# Mutating an antibody Fv against an Acinetobacter WYL domain-containing protein

The starting design was an antibody Fv whose heavy chain (HC) lay across two helical patches of an Acinetobacter WYL domain-containing protein. Both the HC and the light chain (LC) gripped an adjoining target loop.

Target: MNLRIGLVRKKKEIVLSVQHQAAEHFEQRQLFSEQKIMKKNDDGSLIISSRIAHQDQIKSLIRFWIPHVKVISPIELQQSVESDLKSYLEI

Starting Fv: VH: EVQLVQSGAEVKKPGESLKISCQAFGYTSTANFMEWIRQMPGQGLEWIGLIPIDLGPANYNENFKGQATLSADKSSSTAYLQWSSLKASDTAMYFCARPDTKKKGQNYLEYWGQGTMVTVSS VL: DVVMTQTPLSLPVTPGEPASISCTSGQSLVDSDGNNLLHWYLQKPGQSPKLLIYKASNRASGVPDRFSGSGSGTDFTLKISRVEAEDVGVYFCSQALELPITFGQGTKLEIK

Predicted structure:
């Protein structure tokens, strides 16, 4: 039996922090796929979640919002974004 | 009442650049987005990207990255769409649009500008 | 990108008769709250698009109740119970589950 035929691509949850400078923008407009506001901190920053099926697209969107958005989980995604930035800056 | 007013129609030659504007009136929110949509003659709608007017970084449809540039002037509540090195195939109506700022978590475009016709002919 | 497919592309209708437009997405448009992030716009001749239906079934402000939206997941329908002359134009469905926003090709409704 071919396991690929039976597999459905699962959406993954990512958790992001949003600095206070961009908090109202994320509250007003859904920007990430299936975006939810999980928490608004006392300093005005947000913790949000997004559910995605395709991780390649999410990095591009995170990059558009730097430095206001960082990945809390999964840590591998944040490390990947940081690696790309370090490579760019060394050029 | 929210109103989006776009700059007038333009006639261009291939290789020229474009800069069109969309000015917002009646805003009641401190956070402002402008989104841009293209409609080629007799065809459907293509989302170009969005910009938070007061913060500056833009998000683009990958199909238009490298061609379109979004910018904004917070003091005049004006967003700009720039297009480098126009081709005849860039002939289109260009709309600005945005969601209602009185509601949260919006992703549908409630307010639209009147459109700017851009004609690129050799 | 999420592909949106509309049928029919051309819809001639006799005034007073019903009309139905189908929209199909390449993936489910249901978010984690159970909302269908599918919207309908109407572009009347010479005008900008206007929001008609949001979240599959909710009429925008000022939209007559002869317009109704239904469907879930990947299959959606816009119905006009009795077409009037002012309803002519191009109808677009749109997904907003993820960026980029994508649209169907449009359905041109015309009076026969």
């Amino acid at each position: 039996m071919n396991l690929r035929i039976g597999l459905v691509r699962k959406k993954k949850e990512i958790v992001l922090s949003v600095q206070h400078q961009a908090a109202e923008h994320f509250e007003q407009r859904q920007l990430f796929s299936e975006q939810k506001i999980m928490k608004k901190n006392d300093d005005g920053s947000l913790i949000i979640s997004s559910r995605i099926a395709h991780q390649d697209q999410i990095k591009s969107l995170i990059r558009f919002w730097i430095p206001h958005v960082k990945v809390i989980s999964p840590i591998e995604l944040q490390q990947s974004v940081e690696s790309d930035l370090k490579s760019y800056l060394e050029i | 009442e929210v109103q989006l007013v776009q700059s007038g129609a333009e006639v261009k030659k291939p290789g020229e650049s474009l800069k069109i504007s969309c000015q917002a009136f009646g805003y009641t929110s401190t956070a402002n987005f402008m989104e841009w949509i293209r409609q080629m003659p007799g065809q459907g709608l293509e989302w170009i990207g969005l910009i938070p007017i007061d913060l500056g970084p833009a998000n683009y449809n990958e199909n238009f990255k490298g061609q379109a540039t979004l910018s904004a002037d917070k003091s005049s509540s004006t967003a700009y769409l720039q297009w480098s090195s126009l081709k005849a195939s860039d002939t289109a109506m260009y709309f600005c649009a945005r969601p209602d700022t009185k509601k949260k978590g919006q992703n549908y475009l409630e307010y639209w500008g009147q459109g700017t016709m851009v004609t690129v002919s050799s | 990108d999420v592909v949106m497919t509309q049928t029919p592309l051309s819809l001639p209708v006799t005034p007073g008769e019903p009309a139905s437009i189908s929209c199909t997405s390449g993936q489910s448009l249901v978010d984690s709250d159970g909302n269908n992030l599918l919207h309908w716009y109407l572009q009347k001749p010479g005008q900008s698009p206007k929001l008609l239906i949001y979240k599959a079934s909710n009429r925008a402000s000022g939209v007559p109740d002869r317009f109704s939206g239904s469907g879930s997941g990947t299959d959606f329908t816009l119905k006009i119970s009795r077409v009037e002359a002012e309803d002519v134009g191009v109808y677009f469905c749109s997904q907003a589950l993820e960026l980029p926003i994508t649209f169907g090709q449009g359905t041109k409704l015309e009076i026969k």

Numbering runs sequentially along each chain, and residues without an HC or LC label belong to the target. HC CDR1 and CDR2 covered His25, with CDR2 reaching Phe64 and Trp65, while HC CDR3 and the LC followed the stretch from Glu27 to Lys36.

Structures and binding changes alike were computed, not measured, with each outcome reflecting how a structure predictor rated the interface. Every candidate was compared with its parent, the best design up to that point.

## HC Pro52→Met

HC Pro52, in CDR2, rested against His25 and Trp65. Methionine there was predicted to diminish binding. The model could not place the candidate reliably, but a long side chain may have been hard to fit between those rings.

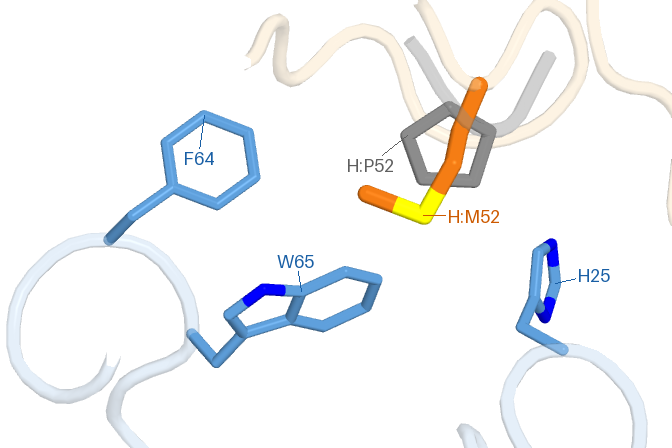
HC Pro52→Met near target His25, Phe64 and Trp65, with the old side chain gray, the new one orange and target residues blue. The close-ups each come from a single predicted structure, whose polar contacts are dashed; the description keeps to bonds found in a majority of the models.

## LC Asp33→Ser/Glu98→Arg

LC Asp33 in CDR1 formed a salt bridge with Lys36, and LC Glu98 in CDR3 lay against Ser33. The pair of mutations scored below the parent, with an uncertain pose. Losing the salt bridge was a plausible cost, though the charge reversal could also have mattered.

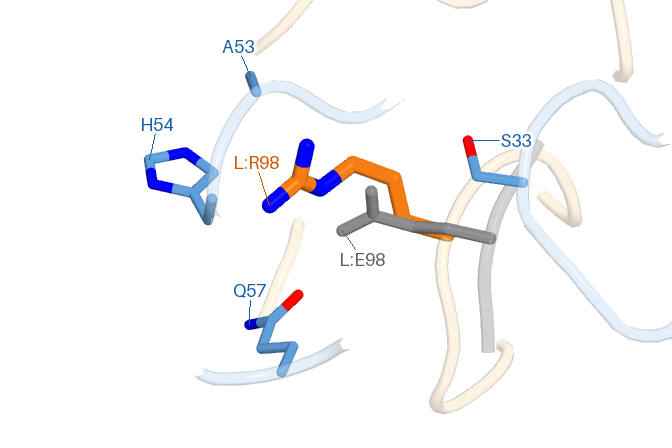
LC Glu98→Arg, overlaid on the parent's pose, with target Ser33, Ala53, His54 and Gln57.

## HC Ala31→His

HC Ala31 in CDR1 nestled against Glu24 and His25, its backbone hydrogen-bonded to Gln28. Predicted binding was weaker with histidine. No dependable pose emerged, but a ring probably needed more room than this close approach to the helix allowed.

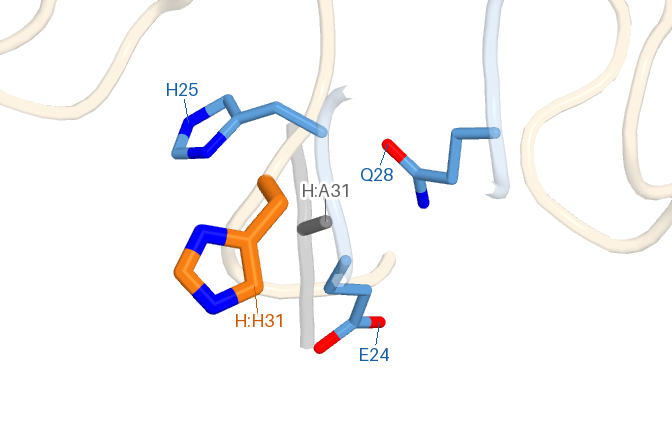
HC Ala31→His beside target Glu24, His25 and Gln28.

## HC Asp54→Leu

HC Asp54 in CDR2 leaned on His25 and hydrogen-bonded to it. The leucine candidate ranked worse and could not be positioned with confidence. Leucine has a similar branched shape but no polar side-chain atoms, so the missing hydrogen bond was a likely cause.

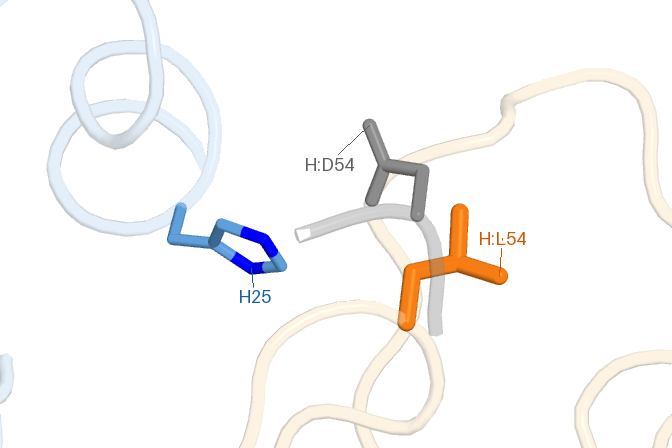
HC Asp54→Leu next to target His25.

## HC Asn107→Asp/LC Ala96→Val

These CDR3 residues both hydrogen-bonded to Gln30, HC Asn107 while lying against it and LC Ala96 through its backbone. The predicted effect was strongly negative, and the pose was unresolved. Aspartate lacks asparagine's donor group and valine adds bulk, so either could have disturbed the hold on Gln30.

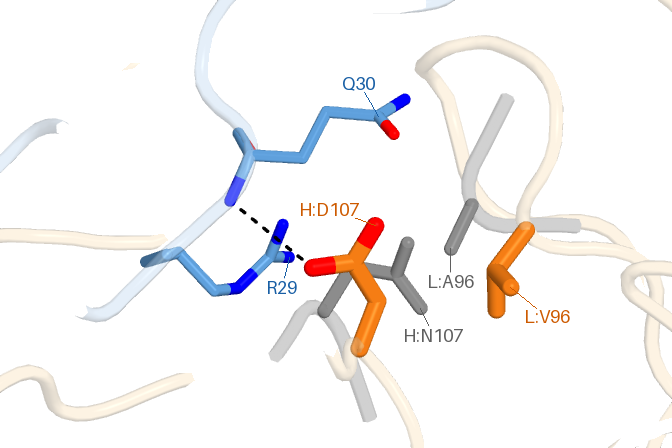
HC Asn107→Asp/LC Ala96→Val around target Arg29 and Gln30.

## LC Asp31→Arg

LC Asp31 in CDR1 sat against Glu34. With arginine, the candidate scored below the parent and had no trustworthy pose. A positive charge beside a glutamate looks attractive on paper, so the known contacts did not explain this result.

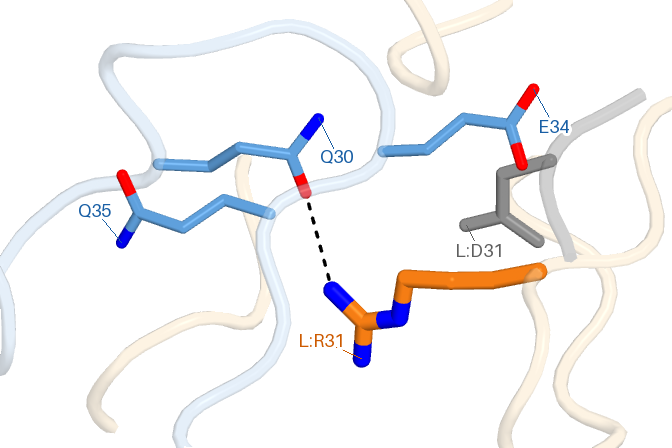
LC Asp31→Arg near target Gln30, Glu34 and Gln35.

## HC Thr30→Lys/Gly105→Gln

HC Thr30 in CDR1 hydrogen-bonded to Glu24, while HC Gly105 in CDR3 paired backbone to backbone with Glu27 and Gln28. Together the mutations were predicted to boost binding greatly, and this candidate became the parent.

HC Lys30 only grazed Glu24. HC Gln105 kept the backbone pairing, added hydrogen bonds to Gln35 and the backbone of Phe26 and Glu27, and lay against Ile37. An amide that both donates and accepts suits such a polar site, making glutamine the likelier contributor, although neither mutation was tested alone.

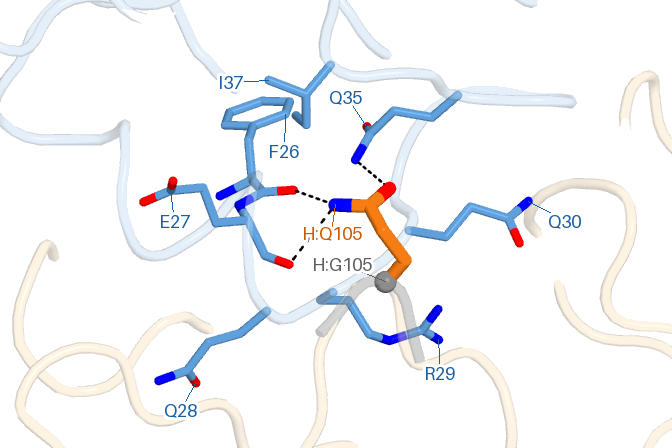
HC Gly105→Gln among target Phe26, Glu27, Gln28, Arg29, Gln30, Gln35 and Ile37.

## HC Glu35→Tyr/Asp54→Glu

HC Glu35 in CDR1 made a salt bridge with Arg29, and HC Asp54 bonded to His25. Predicted binding was much weaker, with no reliable placement. Tyrosine could not preserve the charge pair, and the longer glutamate may have overshot His25, but their effects could not be separated.

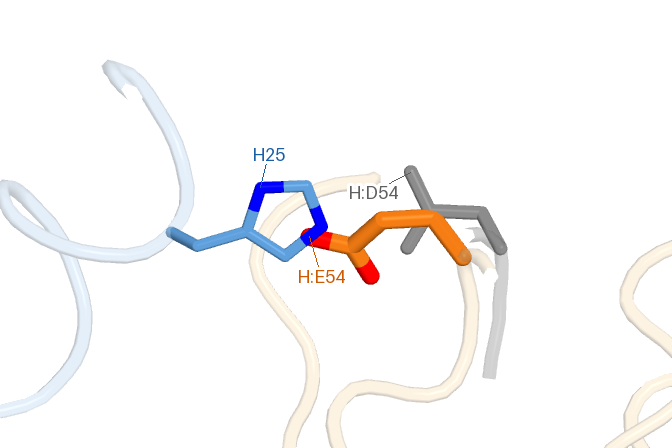
HC Asp54→Glu, superimposed on the parent's pose, with target His25.

## HC Pro57→Ile

HC Pro57 in CDR2 only brushed Phe64. Isoleucine ranked better and was carried forward. It settled against Trp65, while HC Phe33 and HC Pro52 lost their contact with that ring. HC Pro52 gained contact with His25, and the HC Thr101 backbone bonded to Gln28. A branched hydrophobic side chain probably covered the tryptophan more effectively.

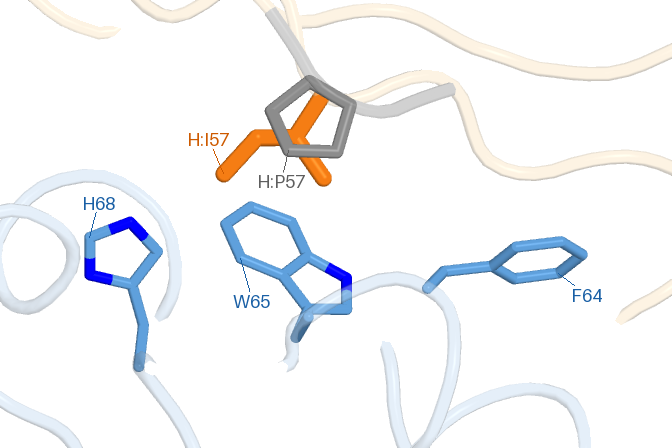
HC Pro57→Ile with target Phe64, Trp65 and His68.

## HC Pro52→Ala/LC Leu99→Tyr

In the new parent, HC Pro52 touched His25, and LC Leu99 in CDR3 touched Leu31. The predicted effect of replacing both was negative.

HC Ala52 made only marginal contact with His25 and Trp65. LC Tyr99 lay against Leu31 and Phe32 and formed hydrogen bonds with Arg29, Gln30 and Ser33. However, HC Leu55 lost Ala22, and HC Asn59 no longer rested on Phe64 and Trp65. Accommodating the tyrosine may have cost CDR2 some of its fit.

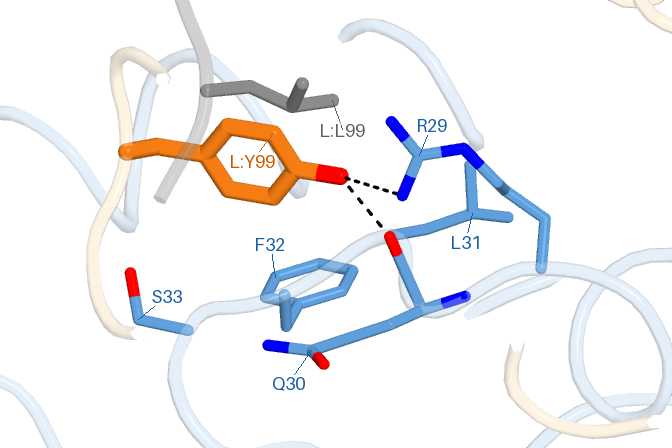
LC Leu99→Tyr along target Arg29, Gln30, Leu31, Phe32 and Ser33.

## HC Ile57→Met/Asn59→Tyr

Both CDR2 residues contacted Trp65, and HC Asn59 also hydrogen-bonded to it and touched Phe64. This candidate scored below the parent.

HC Met57 reached Phe64 and Trp65, and HC Tyr59 met Leu61 and Phe64, but the hydrogen bond disappeared. So did the contacts of HC Pro52 with His25, HC Leu55 with Ala22 and HC Tyr60 with Phe64. The larger pair may have pushed its neighbors away.

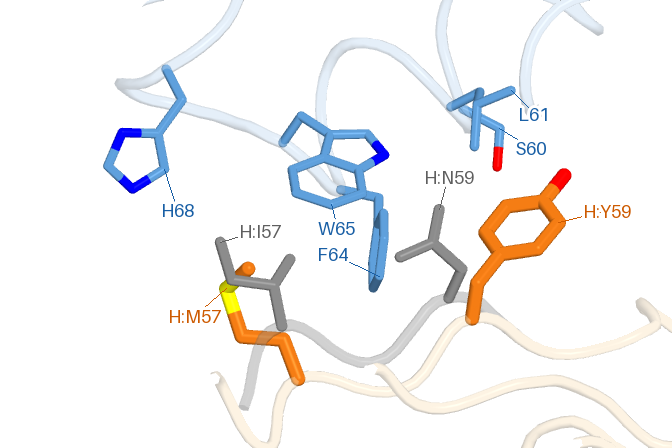
HC Ile57→Met/Asn59→Tyr facing target Ser60, Leu61, Phe64, Trp65 and His68.

## LC Leu99→Tyr

Here the leucine touching Leu31 was replaced on its own. Tyrosine was predicted to diminish binding sharply, and the pose became uncertain. This suggested that the bulky ring had been the liability in the earlier pairing, and that HC Ala52 had softened its effect.

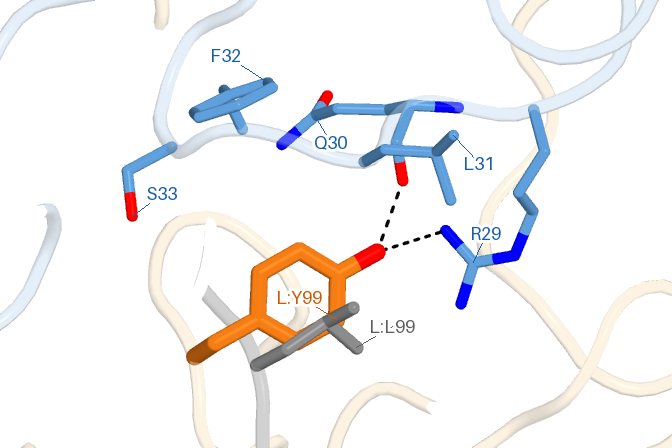
LC Leu99→Tyr beside the target stretch from Arg29 to Ser33.

## HC Pro52→Ala/Pro99→Ile

HC Pro52 contacted His25, while HC Pro99 in CDR3 scarcely reached Arg29. Predicted binding was stronger, and both mutations were kept.

HC Ile99 lay against Gln28 and Arg29, plausibly covering the nonpolar stems of their side chains. HC Ala52 only skimmed His25 and Trp65, and HC Phe33 regained Trp65. A backbone hydrogen bond to Gln28 was gained at HC Ala31 and lost at HC Thr101. Filling one gap while easing another spot may have helped, but neither mutation was isolated.

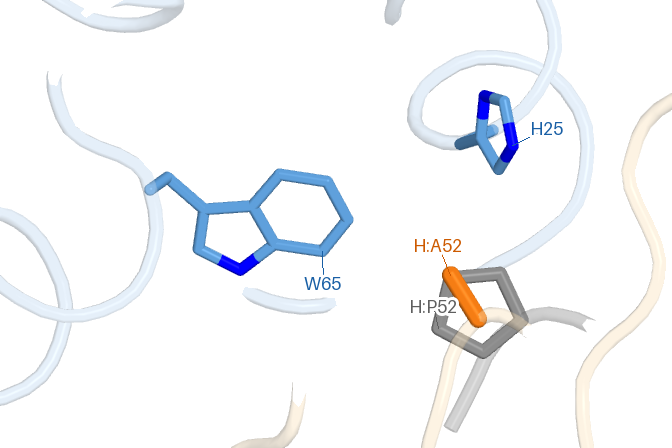
HC Pro52→Ala with target His25 and Trp65.

## HC Leu55→Arg/Asn107→Asp

HC Leu55 in CDR2 covered Ala22 and His25, and HC Asn107 bonded to Gln30. The candidate ranked worse. HC Arg55 kept His25 and hydrogen-bonded to His68 but gave up Ala22, while HC Asp107 retained only faint contact with Arg29 and Gln30. The weakened hold on Gln30 would fit both candidates carrying this aspartate, though each had a second mutation.

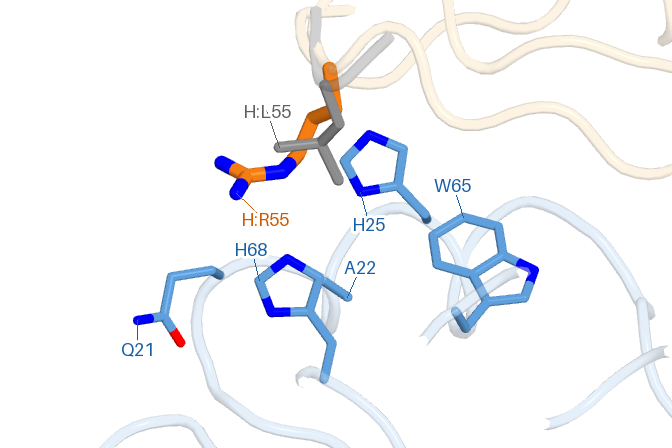
HC Leu55→Arg among target Gln21, Ala22, His25, Trp65 and His68.

## LC Ala96→Leu

LC Ala96 bonded to Gln30 through its backbone. Leucine had a negative predicted effect. That bond was lost, as were the contacts of HC Thr101 with Gln28, HC Gln106 with Arg29 and LC Glu98 with Ser33, although LC Ser32 gained a hydrogen bond to Lys36. As perhaps with valine earlier, extra bulk seemed to shift the loops.

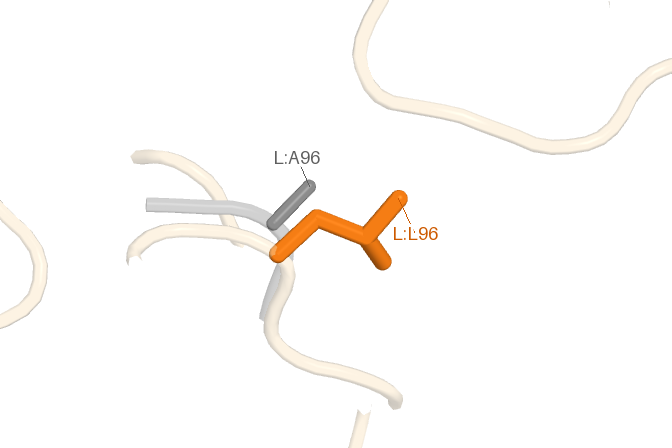
LC Ala96→Leu, with no target residue near enough to be drawn.

## The resulting design

The best design overall carried HC Thr30→Lys/Pro52→Ala/Pro57→Ile/Pro99→Ile/Gly105→Gln and an unchanged LC. It ranked far better than the start, with a confidently predicted interface.

Final Fv: VH: EVQLVQSGAEVKKPGESLKISCQAFGYTSKANFMEWIRQMPGQGLEWIGLIAIDLGIANYNENFKGQATLSADKSSSTAYLQWSSLKASDTAMYFCARIDTKKKQQNYLEYWGQGTMVTVSS VL: DVVMTQTPLSLPVTPGEPASISCTSGQSLVDSDGNNLLHWYLQKPGQSPKLLIYKASNRASGVPDRFSGSGSGTDFTLKISRVEAEDVGVYFCSQALELPITFGQGTKLEIK

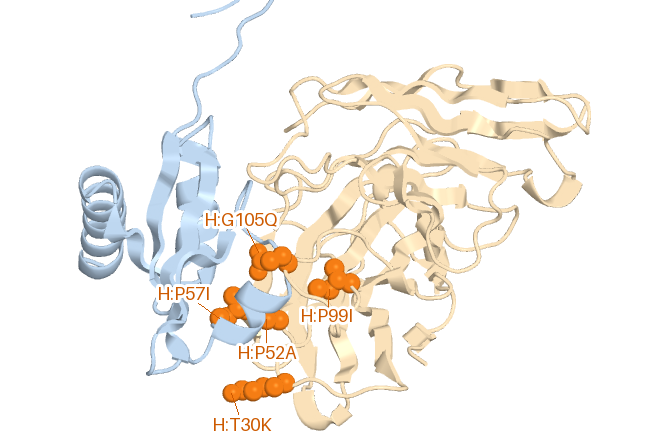
The whole final complex, with the target pale blue, the binder pale orange and side chains that differ from the start as orange spheres.

## What this target wants from a binder

Along Phe26 to Lys36, the predictions favored a largely polar grip: backbone pairing from HC 105 and 106, amide side chains at HC 105 and 107, and acids at HC 35 and LC 33 facing Arg29 and Lys36. Much of that support came from paired mutations, so individual roles remained inferences.

Around His25, Leu31, Phe64 and Trp65, they favored HC Phe33 accompanied by medium-sized hydrophobic residues, namely isoleucine at HC 57 and leucine at HC 55 and LC 99. HC Asp54 and HC Asn59 supplied hydrogen bonds to the target's rings, and HC Ile99 fitted against Gln28 and Arg29.

The predictions argued against enlarging HC 31, HC 52 or LC 96, and against tyrosine at LC 99, arginine at LC 31 or leucine at HC 54. Added size was favored where it extended a sparse contact and left the surrounding interface largely intact.